# Nanobody design against a GFA family protein

The target is a GFA family protein from Pseudomonadota.

Target sequence: MQRTARCHCGNLTVECRGEPVNVFMCHCEMCQRRTGTAFNLGAWFPQGDVKISGPRKSYQRSGELGAQWTFQFCPNCGTSVCWTLESVFPDQVGVAVGCFADPGFPAPTLSFYGARRHAWLTQPAATPSHLGTLGSELE

Starting nanobody, numbered sequentially rather than by an antibody scheme: DVQLQASGGGSVQAGGSLRLSCVASQNIRRFISMGWYRQVPGSQRERVALIGPTSAHYAGSVEGRFTISRDNAKNSIYLQMNNLKPEDSAVYYCRANDWGSYWGQGTQVTVSS

Predicted structure:
């Protein structure tokens, strides 16, 4: 199975082979601001299964736990399509699920920062939800 | 703390099989991914297999020969290694990730010609 994520204008593409390792929701403030929507819906893929093509720029930021995030976005249209978190996932690439524009993409299996989730937003059934920061326990 | 204990290594002739086990001290459903890595002296650890809630992924060199699986009830993952080659000789480590990264102790796999 192959899927292609694209930025808004189509110049930046990310080809992904196989199924994602994980699909997750993140409601933290950083993800809301970066995406311009109520949450980030992301998927992790092994680096060897990902091919990034086209022009892109990087934005680096320290996360709440000090880990260094690198986000790739299209310089023409601004869409943030993929990212890495080298200190934690040195062999994986995260991809914005919305950039696949595929309603058949697998549903999230984890949700983070539930305490910052918009009150009107319902999560898929049986999605484990962390109330707080990265690494908090499930309940 | 997350503790991971790997076992099942050993010596085998080329063409043989081994099964590695990794037991976590915590509920493995909390992890974004778990996996097996291997390292020969003087080299970086390389990914062999990853497993998440929905799928498993393999390095090209082991695809079709190795199978990763998970058993949530036993808080364990496994690596079934078939048709072993001398190139598969390494110390094998299990790994788990939430937003932290946790490594088990290695287990030696030695494949002789």
């Amino acid at each position: 199975m192959q899927r292609t994520a694209r930025c808004h204008c189509g110049n930046l593409t990310v080809e992904c082979r196989g199924e994602p390792v994980n699909v997750f929701m993140c409601h933290c403030e950083m993800c809301q601001r970066r995406t311009g929507t109520a949450f980030n819906l992301g998927a992790w893929f092994p680096q060897g299964d990902v091919k990034i093509s086209g022009p892109r720029k990087s934005y680096q930021r320290s996360g709440e736990l000090g880990a260094q995030w690198t986000f790739q976005f299209c310089p023409n249209c601004g869409t943030s399509v993929c990212w890495t978190l080298e200190s934690v996932f040195p062999d994986q690439v995260g991809v914005a699920v919305g950039c696949f524009a595929d309603p058949g993409f697998p549903a999230p299996t984890l949700s983070f920062y539930g305490a910052r989730r918009h009150a009107w937003l319902t999560q898929p059934a049986a999605t484990p939800s962390h109330l707080g920061t990265l690494g908090s326990e499930l309940e | 703390d997350v503790q991971l204990q790997a076992s099942g290594g050993g010596s085998v002739q080329a063409g043989g099989s081994l099964r590695l086990s990794c037991v976590a001290s915590q509920n493995i459903r909390r992890f974004i991914s778990m996996g097996w890595y291997r390292q020969v002296p003087g080299s970086q650890r390389e990914r062999v297999a990853l497993i998440g809630p929905t799928s498993a992924h393999y390095a090209g060199s082991v695809e079709g020969r190795f199978t990763i699986s998970r058993d949530n009830a036993k808080n364990s993952i496994y690596l079934q290694m078939n048709n072993l080659k001398p190139e598969d000789s390494a110390v094998y480590y299990c790994r788990a990730n939430d937003w932290g990264s946790y490594w088990g102790q290695g287990t030696q796999v030695t494949v002789s010609s």

All structures and binding effects described here are inferred by computation, not measured.

## Step 1: P53F

What does P53F, in the binder's CDR2, do to the starting design?

Result: It ranks higher and becomes the parent sequence. Pro53 lies against the target's Asn22 and Thr109. Phe53 keeps Thr109, reaches Leu110, and hydrogen-bonds through its backbone to Val21 and Asn22. Replacing proline frees a backbone NH, which may help the loop pair with this target strand. Elsewhere, binder Thr54 gains a backbone bond to target Val21, while binder Arg47 loses its salt bridge to target Asp91.

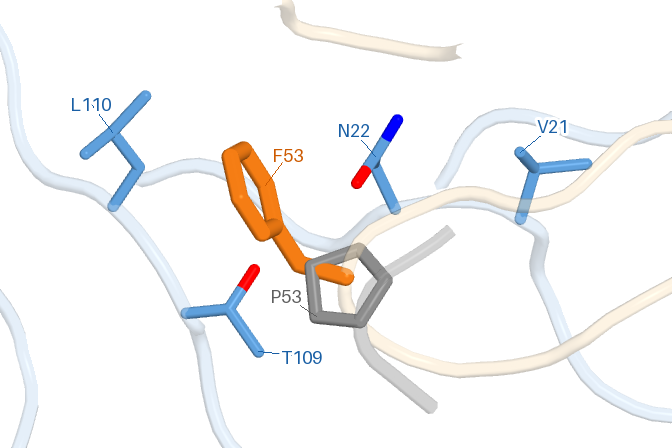
P53F with target Val21, Asn22, Thr109 and Leu110, showing the old side chain in gray, the new in orange and target residues in blue. Throughout, dashed lines are the polar contacts of just the one model drawn; the discussion ignores those that don't recur across predictions.

## Step 2: S55T

How does S55T, also in CDR2, compare with the parent sequence?

Result: It ranks far lower. Ser55 hydrogen-bonds to the backbone of target Glu19 and Pro20, whereas the variant cannot be placed reliably on the target. Threonine retains a hydroxyl, so its extra methyl may be the obstacle.

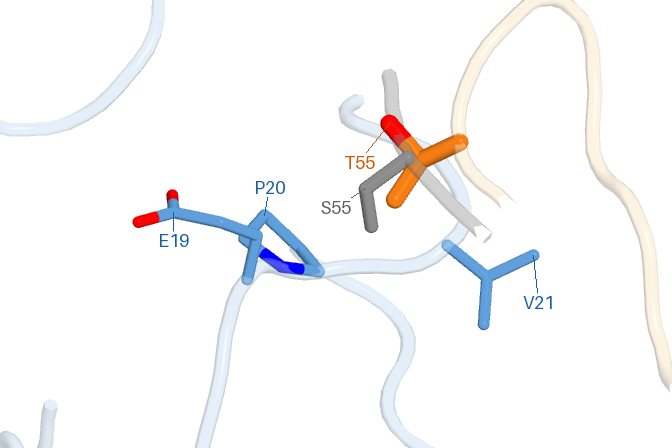
S55T beside target Glu19, Pro20 and Val21.

## Step 3: S55V

What happens with S55V?

Result: This is a much poorer predicted binder, again with an uncertain binding mode. Valine has no hydroxyl to offer the target backbone and, like threonine, branches close to the main chain, where room may be scarce.

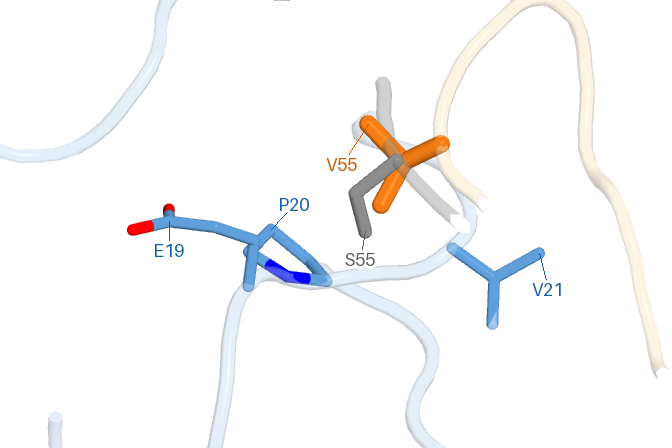
S55V near target Glu19, Pro20 and Val21.

## Step 4: H57Y

What is the effect of H57Y in CDR2?

Result: The mutation is expected to hurt badly. His57 rests on target Val21 and Pro46 and hydrogen-bonds to Asp49 and the Glu19 backbone. No dependable placement emerges with tyrosine, whose longer ring system may not fit among these partners.

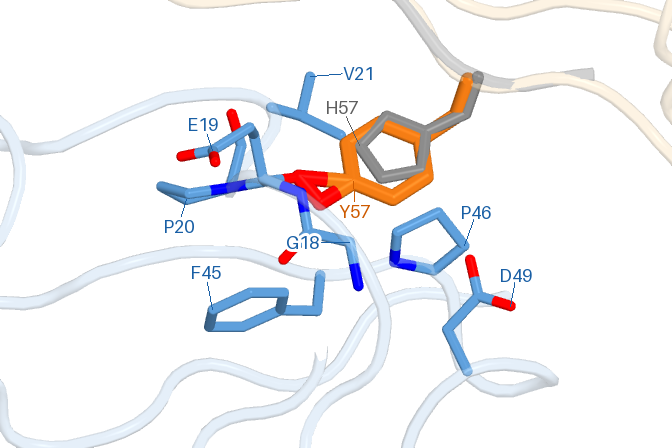
H57Y among target residues including Glu19, Val21, Pro46 and Asp49.

## Step 5: S55N

How does S55N fare?

Result: It ranks lower. Asn55 keeps serine's bond to the target's Pro20 backbone, but rests against Glu19 without bonding to it. Binder Phe53 also loses its backbone pairing with target Val21, suggesting that the larger side chain nudges the loop out of place.

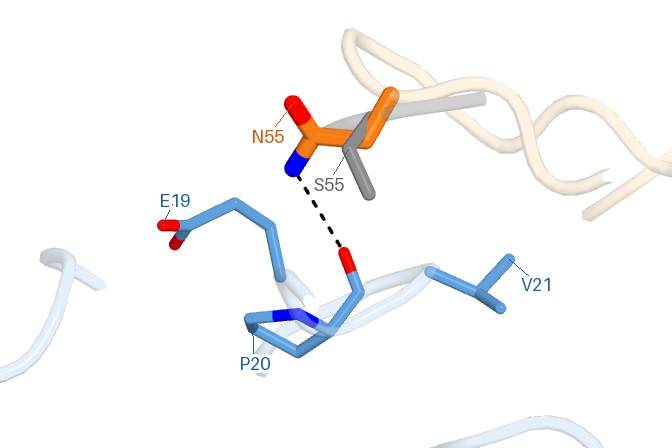
S55N with target Glu19, Pro20 and Val21.

## Step 6: S55H

What does S55H do?

Result: The variant is a poorer predicted binder, and its position on the target is unclear. Histidine can form hydrogen bonds but is much bulkier than serine. With threonine, valine and asparagine also falling short, this spot beside the target backbone seems to favor a very small residue.

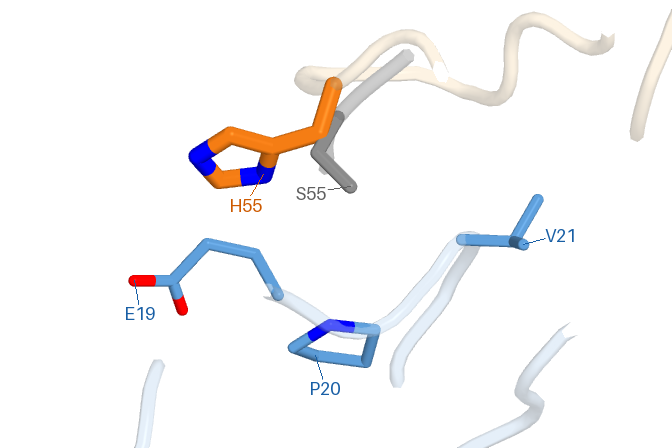
S55H alongside target Glu19, Pro20 and Val21.

## Step 7: H57K

How does H57K compare?

Result: It is expected to help, and joins P53F in the parent sequence. Lys57 keeps histidine's contacts with target Glu19, Val21 and Pro46, adds a hydrogen bond to the Arg17 backbone, and forms a salt bridge with Asp49. A flexible chain with a positive tip probably suits this mix of nonpolar surface and oxygen atoms. The gain comes despite lost backbone bonds from binder Ser55 to target Glu19 and binder Asn97 to target Val88.

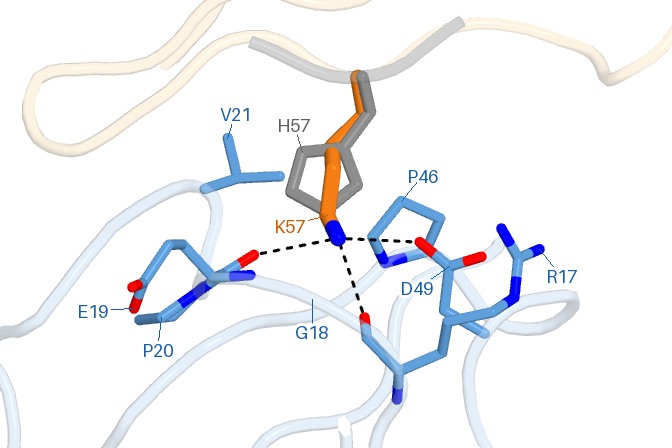
H57K among target residues including Arg17, Glu19, Val21, Pro46 and Asp49.

## Step 8: F53Y

What follows from F53Y in CDR2?

Result: It ranks about level with the parent sequence, so Phe53 stays. Tyr53 makes the same backbone bonds to target Val21 and Asn22 and covers Thr109 and Leu110 as before. The added hydroxyl appears tolerated but finds no evident partner.

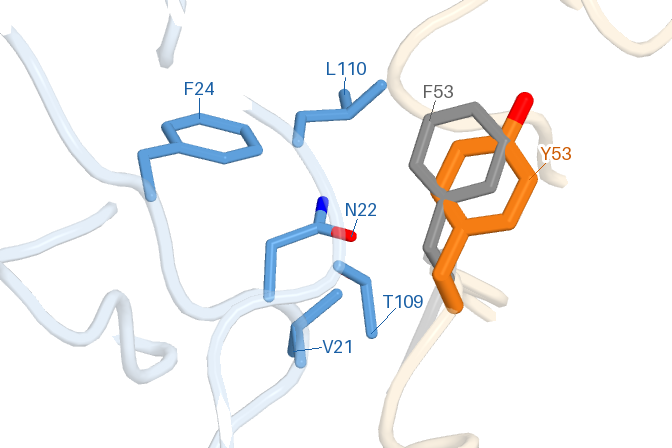
F53Y with target Val21, Asn22, Phe24, Thr109 and Leu110.

## Step 9: F31W

How does F31W, in CDR1, affect the design?

Result: It ranks lower. Phe31 only grazes target Leu134, and Trp31 makes no consistent contact. Binder Trp99 gains contact with Leu134 and binder Ser101 bonds to the target's Ser87 backbone, so the contacts do not explain the decline.

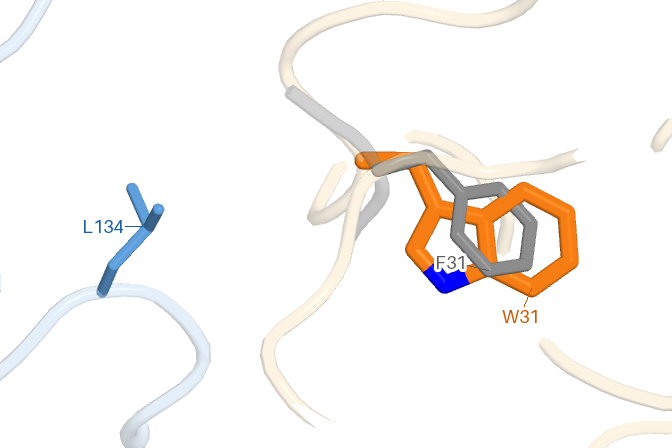
F31W near target Leu134.

## Step 10: I32F

What is the outcome of I32F in CDR1?

Result: It gives a better predicted binder, and the parent sequence now carries I32F/P53F/H57K. Ile32 sits against target Phe24, Val88, Phe89 and Leu134, with a backbone hydrogen bond to Asn22. Phe32 keeps all of these and also reaches Phe112, so its ring probably fills this aromatic-rich hydrophobic patch more completely.

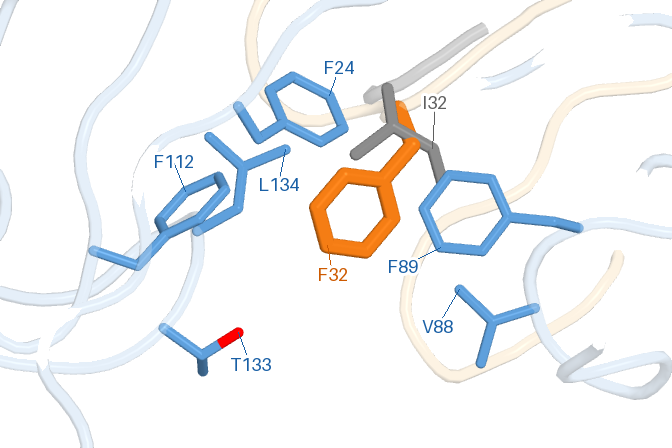
I32F among target Phe24, Val88, Phe89, Phe112, Thr133 and Leu134.

## Step 11: I51F

What does I51F do in CDR2?

Result: It is expected to hurt severely. Ile51 makes only glancing contact with target Val21, yet the variant has no convincing docked position. Lost contacts cannot account for this; the ring may instead disturb the nanobody's own packing beneath CDR2.

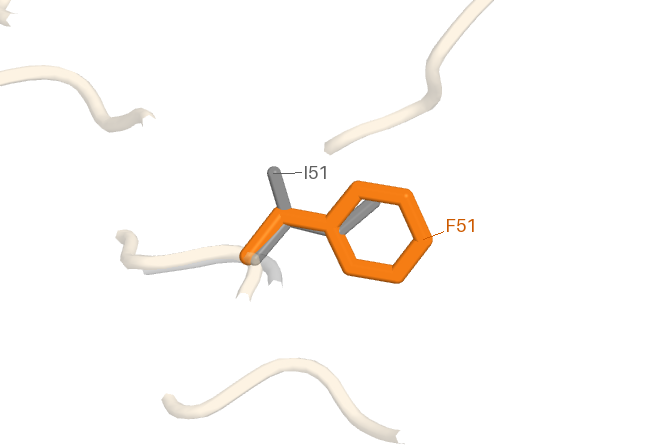
I51F laid onto the earlier design's pose, with no target residue close enough to draw.

## Step 12: K57F

How does K57F compare with the parent sequence?

Result: It ranks far lower. Phe57 leans on target Pro46 and Asp49, but gives up the salt bridge, the Val21 contact and the bonds to the Arg17 and Glu19 backbone. Together with the tyrosine result, this suggests that a large, uncharged ring is a poor match beside Asp49.

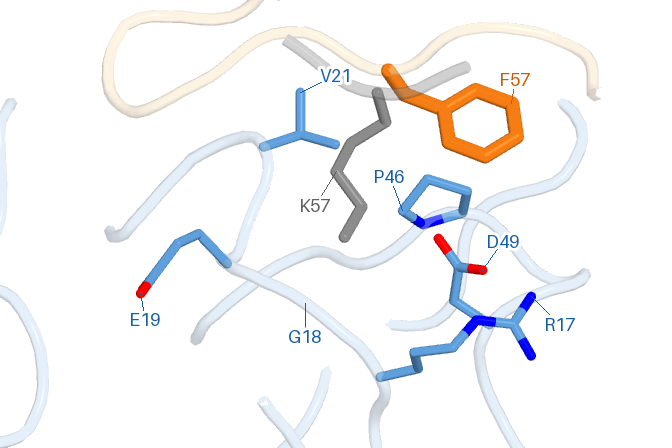
K57F among target residues including Arg17, Glu19, Val21, Pro46 and Asp49.

## Step 13: F32V

What happens with F32V in CDR1?

Result: The variant is a poorer predicted binder. Val32 keeps the backbone bond to target Asn22 and still meets Phe24, Phe89 and Leu134, but no longer reaches Val88 or Phe112. It is probably too small to fill the patch.

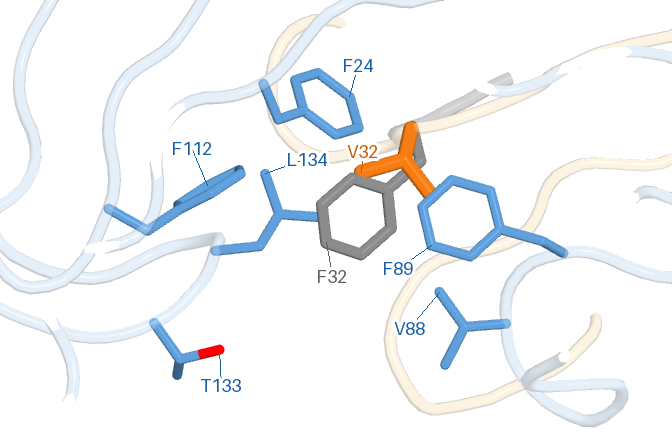
F32V with target Phe24, Val88, Phe89, Phe112, Thr133 and Leu134.

## Step 14: L50F

What is the effect of L50F in CDR2?

Result: It ranks much lower. Phe50 keeps leucine's contacts with target Val21 and Gln92 and extends to Pro46, while binder Lys57 loses its bond to the target's Arg17 backbone. The ring may crowd the lysine, which also lies against Val21 and Pro46.

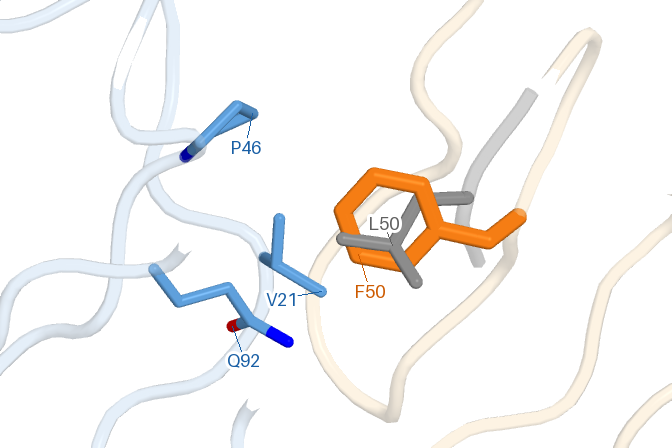
L50F beside target Val21, Pro46 and Gln92.

## Step 15: F32L

How does F32L fare?

Result: It is expected to hurt. Leu32 touches the same target residues as Phe32, including Phe112, so the identity of its partners does not explain the drop. A flat ring may simply fit the surrounding phenylalanines more closely than a branched chain does.

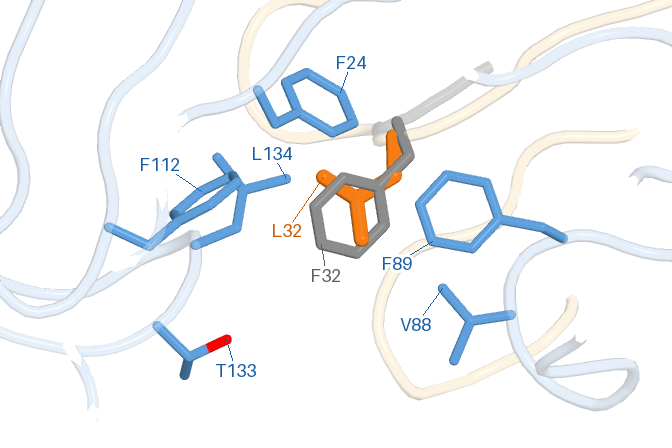
F32L among target Phe24, Val88, Phe89, Phe112, Thr133 and Leu134.

## Step 16: F32T

What does F32T do?

Result: This is a far poorer predicted binder. Like valine, Thr32 loses nonpolar contact with target Val88 and Phe112, although it gains a hydrogen bond to the Val88 backbone. That bond apparently cannot offset putting a small polar group in a hydrophobic site.

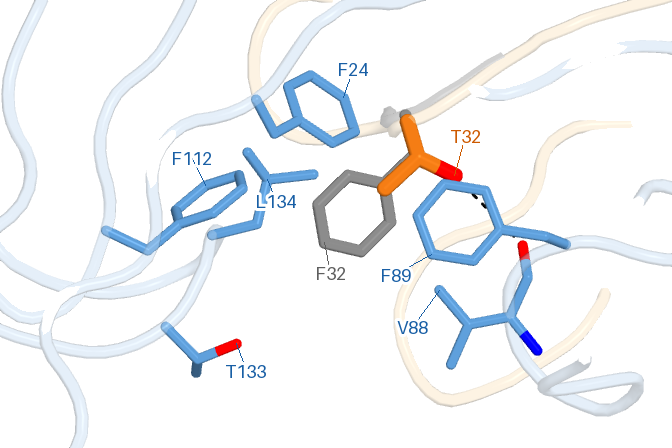
F32T near target Phe24, Val88, Phe89, Phe112, Thr133 and Leu134.

## Step 17: R95V

How does R95V, in CDR3, change the design?

Result: It ranks far lower. Arg95 lies against target Pro90, whereas Val95 has no persistent contact with the target. Lost reach may contribute, but the size of the fall is not fully explained, and arginine may also support the CDR3 loop.

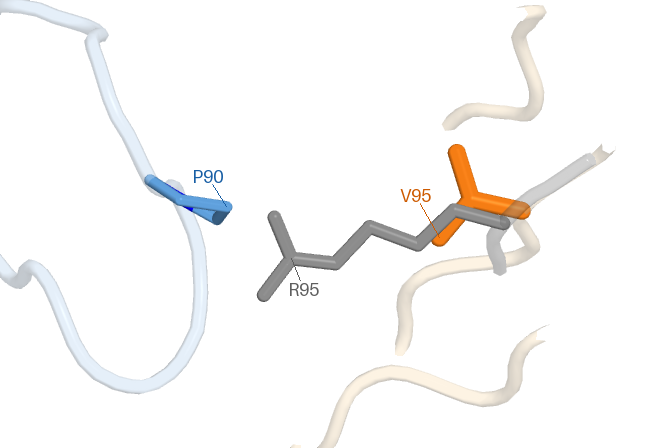
R95V beside target Pro90.

## Step 18: R29G

What is the outcome of R29G in CDR1?

Result: Predicted binding is essentially unchanged, and the parent sequence keeps Arg29. Arginine and glycine alike only brush target Leu134, so this side chain seems to contribute little.

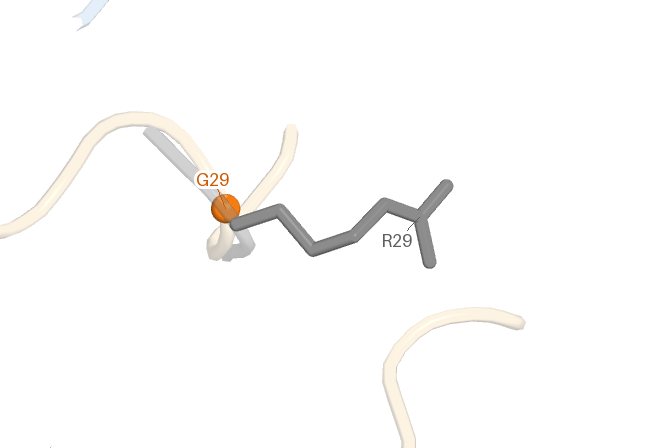
R29G, with no target residue near enough to be drawn.

## The best design and what the target favors

The best design carries I32F/P53F/H57K. It ranks far higher than the starting nanobody and has a confidently modelled interface.

Final sequence: DVQLQASGGGSVQAGGSLRLSCVASQNIRRFFSMGWYRQVPGSQRERVALIGFTSAKYAGSVEGRFTISRDNAKNSIYLQMNNLKPEDSAVYYCRANDWGSYWGQGTQVTVSS

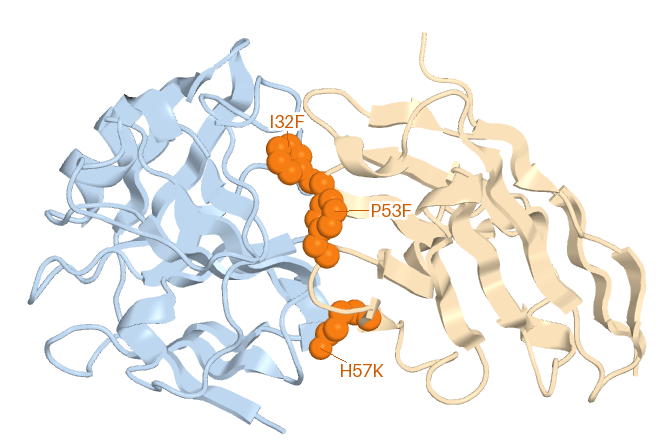
The whole final complex, with the target in pale blue, the binder in pale orange and side chains that differ from the start as orange spheres.

The predictions favor a CDR2 that runs along target residues Pro20 to Val23, held by backbone hydrogen bonds from binder positions 53 to 55. Position 53 suits phenylalanine or tyrosine, covering target Thr109 and Leu110, and position 55 does best as serine. At position 57, lysine is preferred, pairing with target Asp49 and bonding to the Arg17 and Glu19 backbone.

At binder position 32, the predictions favor phenylalanine against target Phe24, Val88, Phe89, Phe112 and Leu134. Binder Leu50, against target Val21 and Gln92, and Arg95, against Pro90, are best kept. The model also places binder Trp99 on target Leu85, Val88 and Thr133, and binder Glu63 in a salt bridge with target Arg17, though neither position is tested.

The predictions argue against smaller or polar residues at binder position 32, larger ones at 55, phenylalanine or tyrosine at 57, and valine at 95. Aromatic bulk is favored selectively: rings suit positions 32 and 53, but phenylalanine at 50 or 51 and tryptophan at 31 are expected to hurt.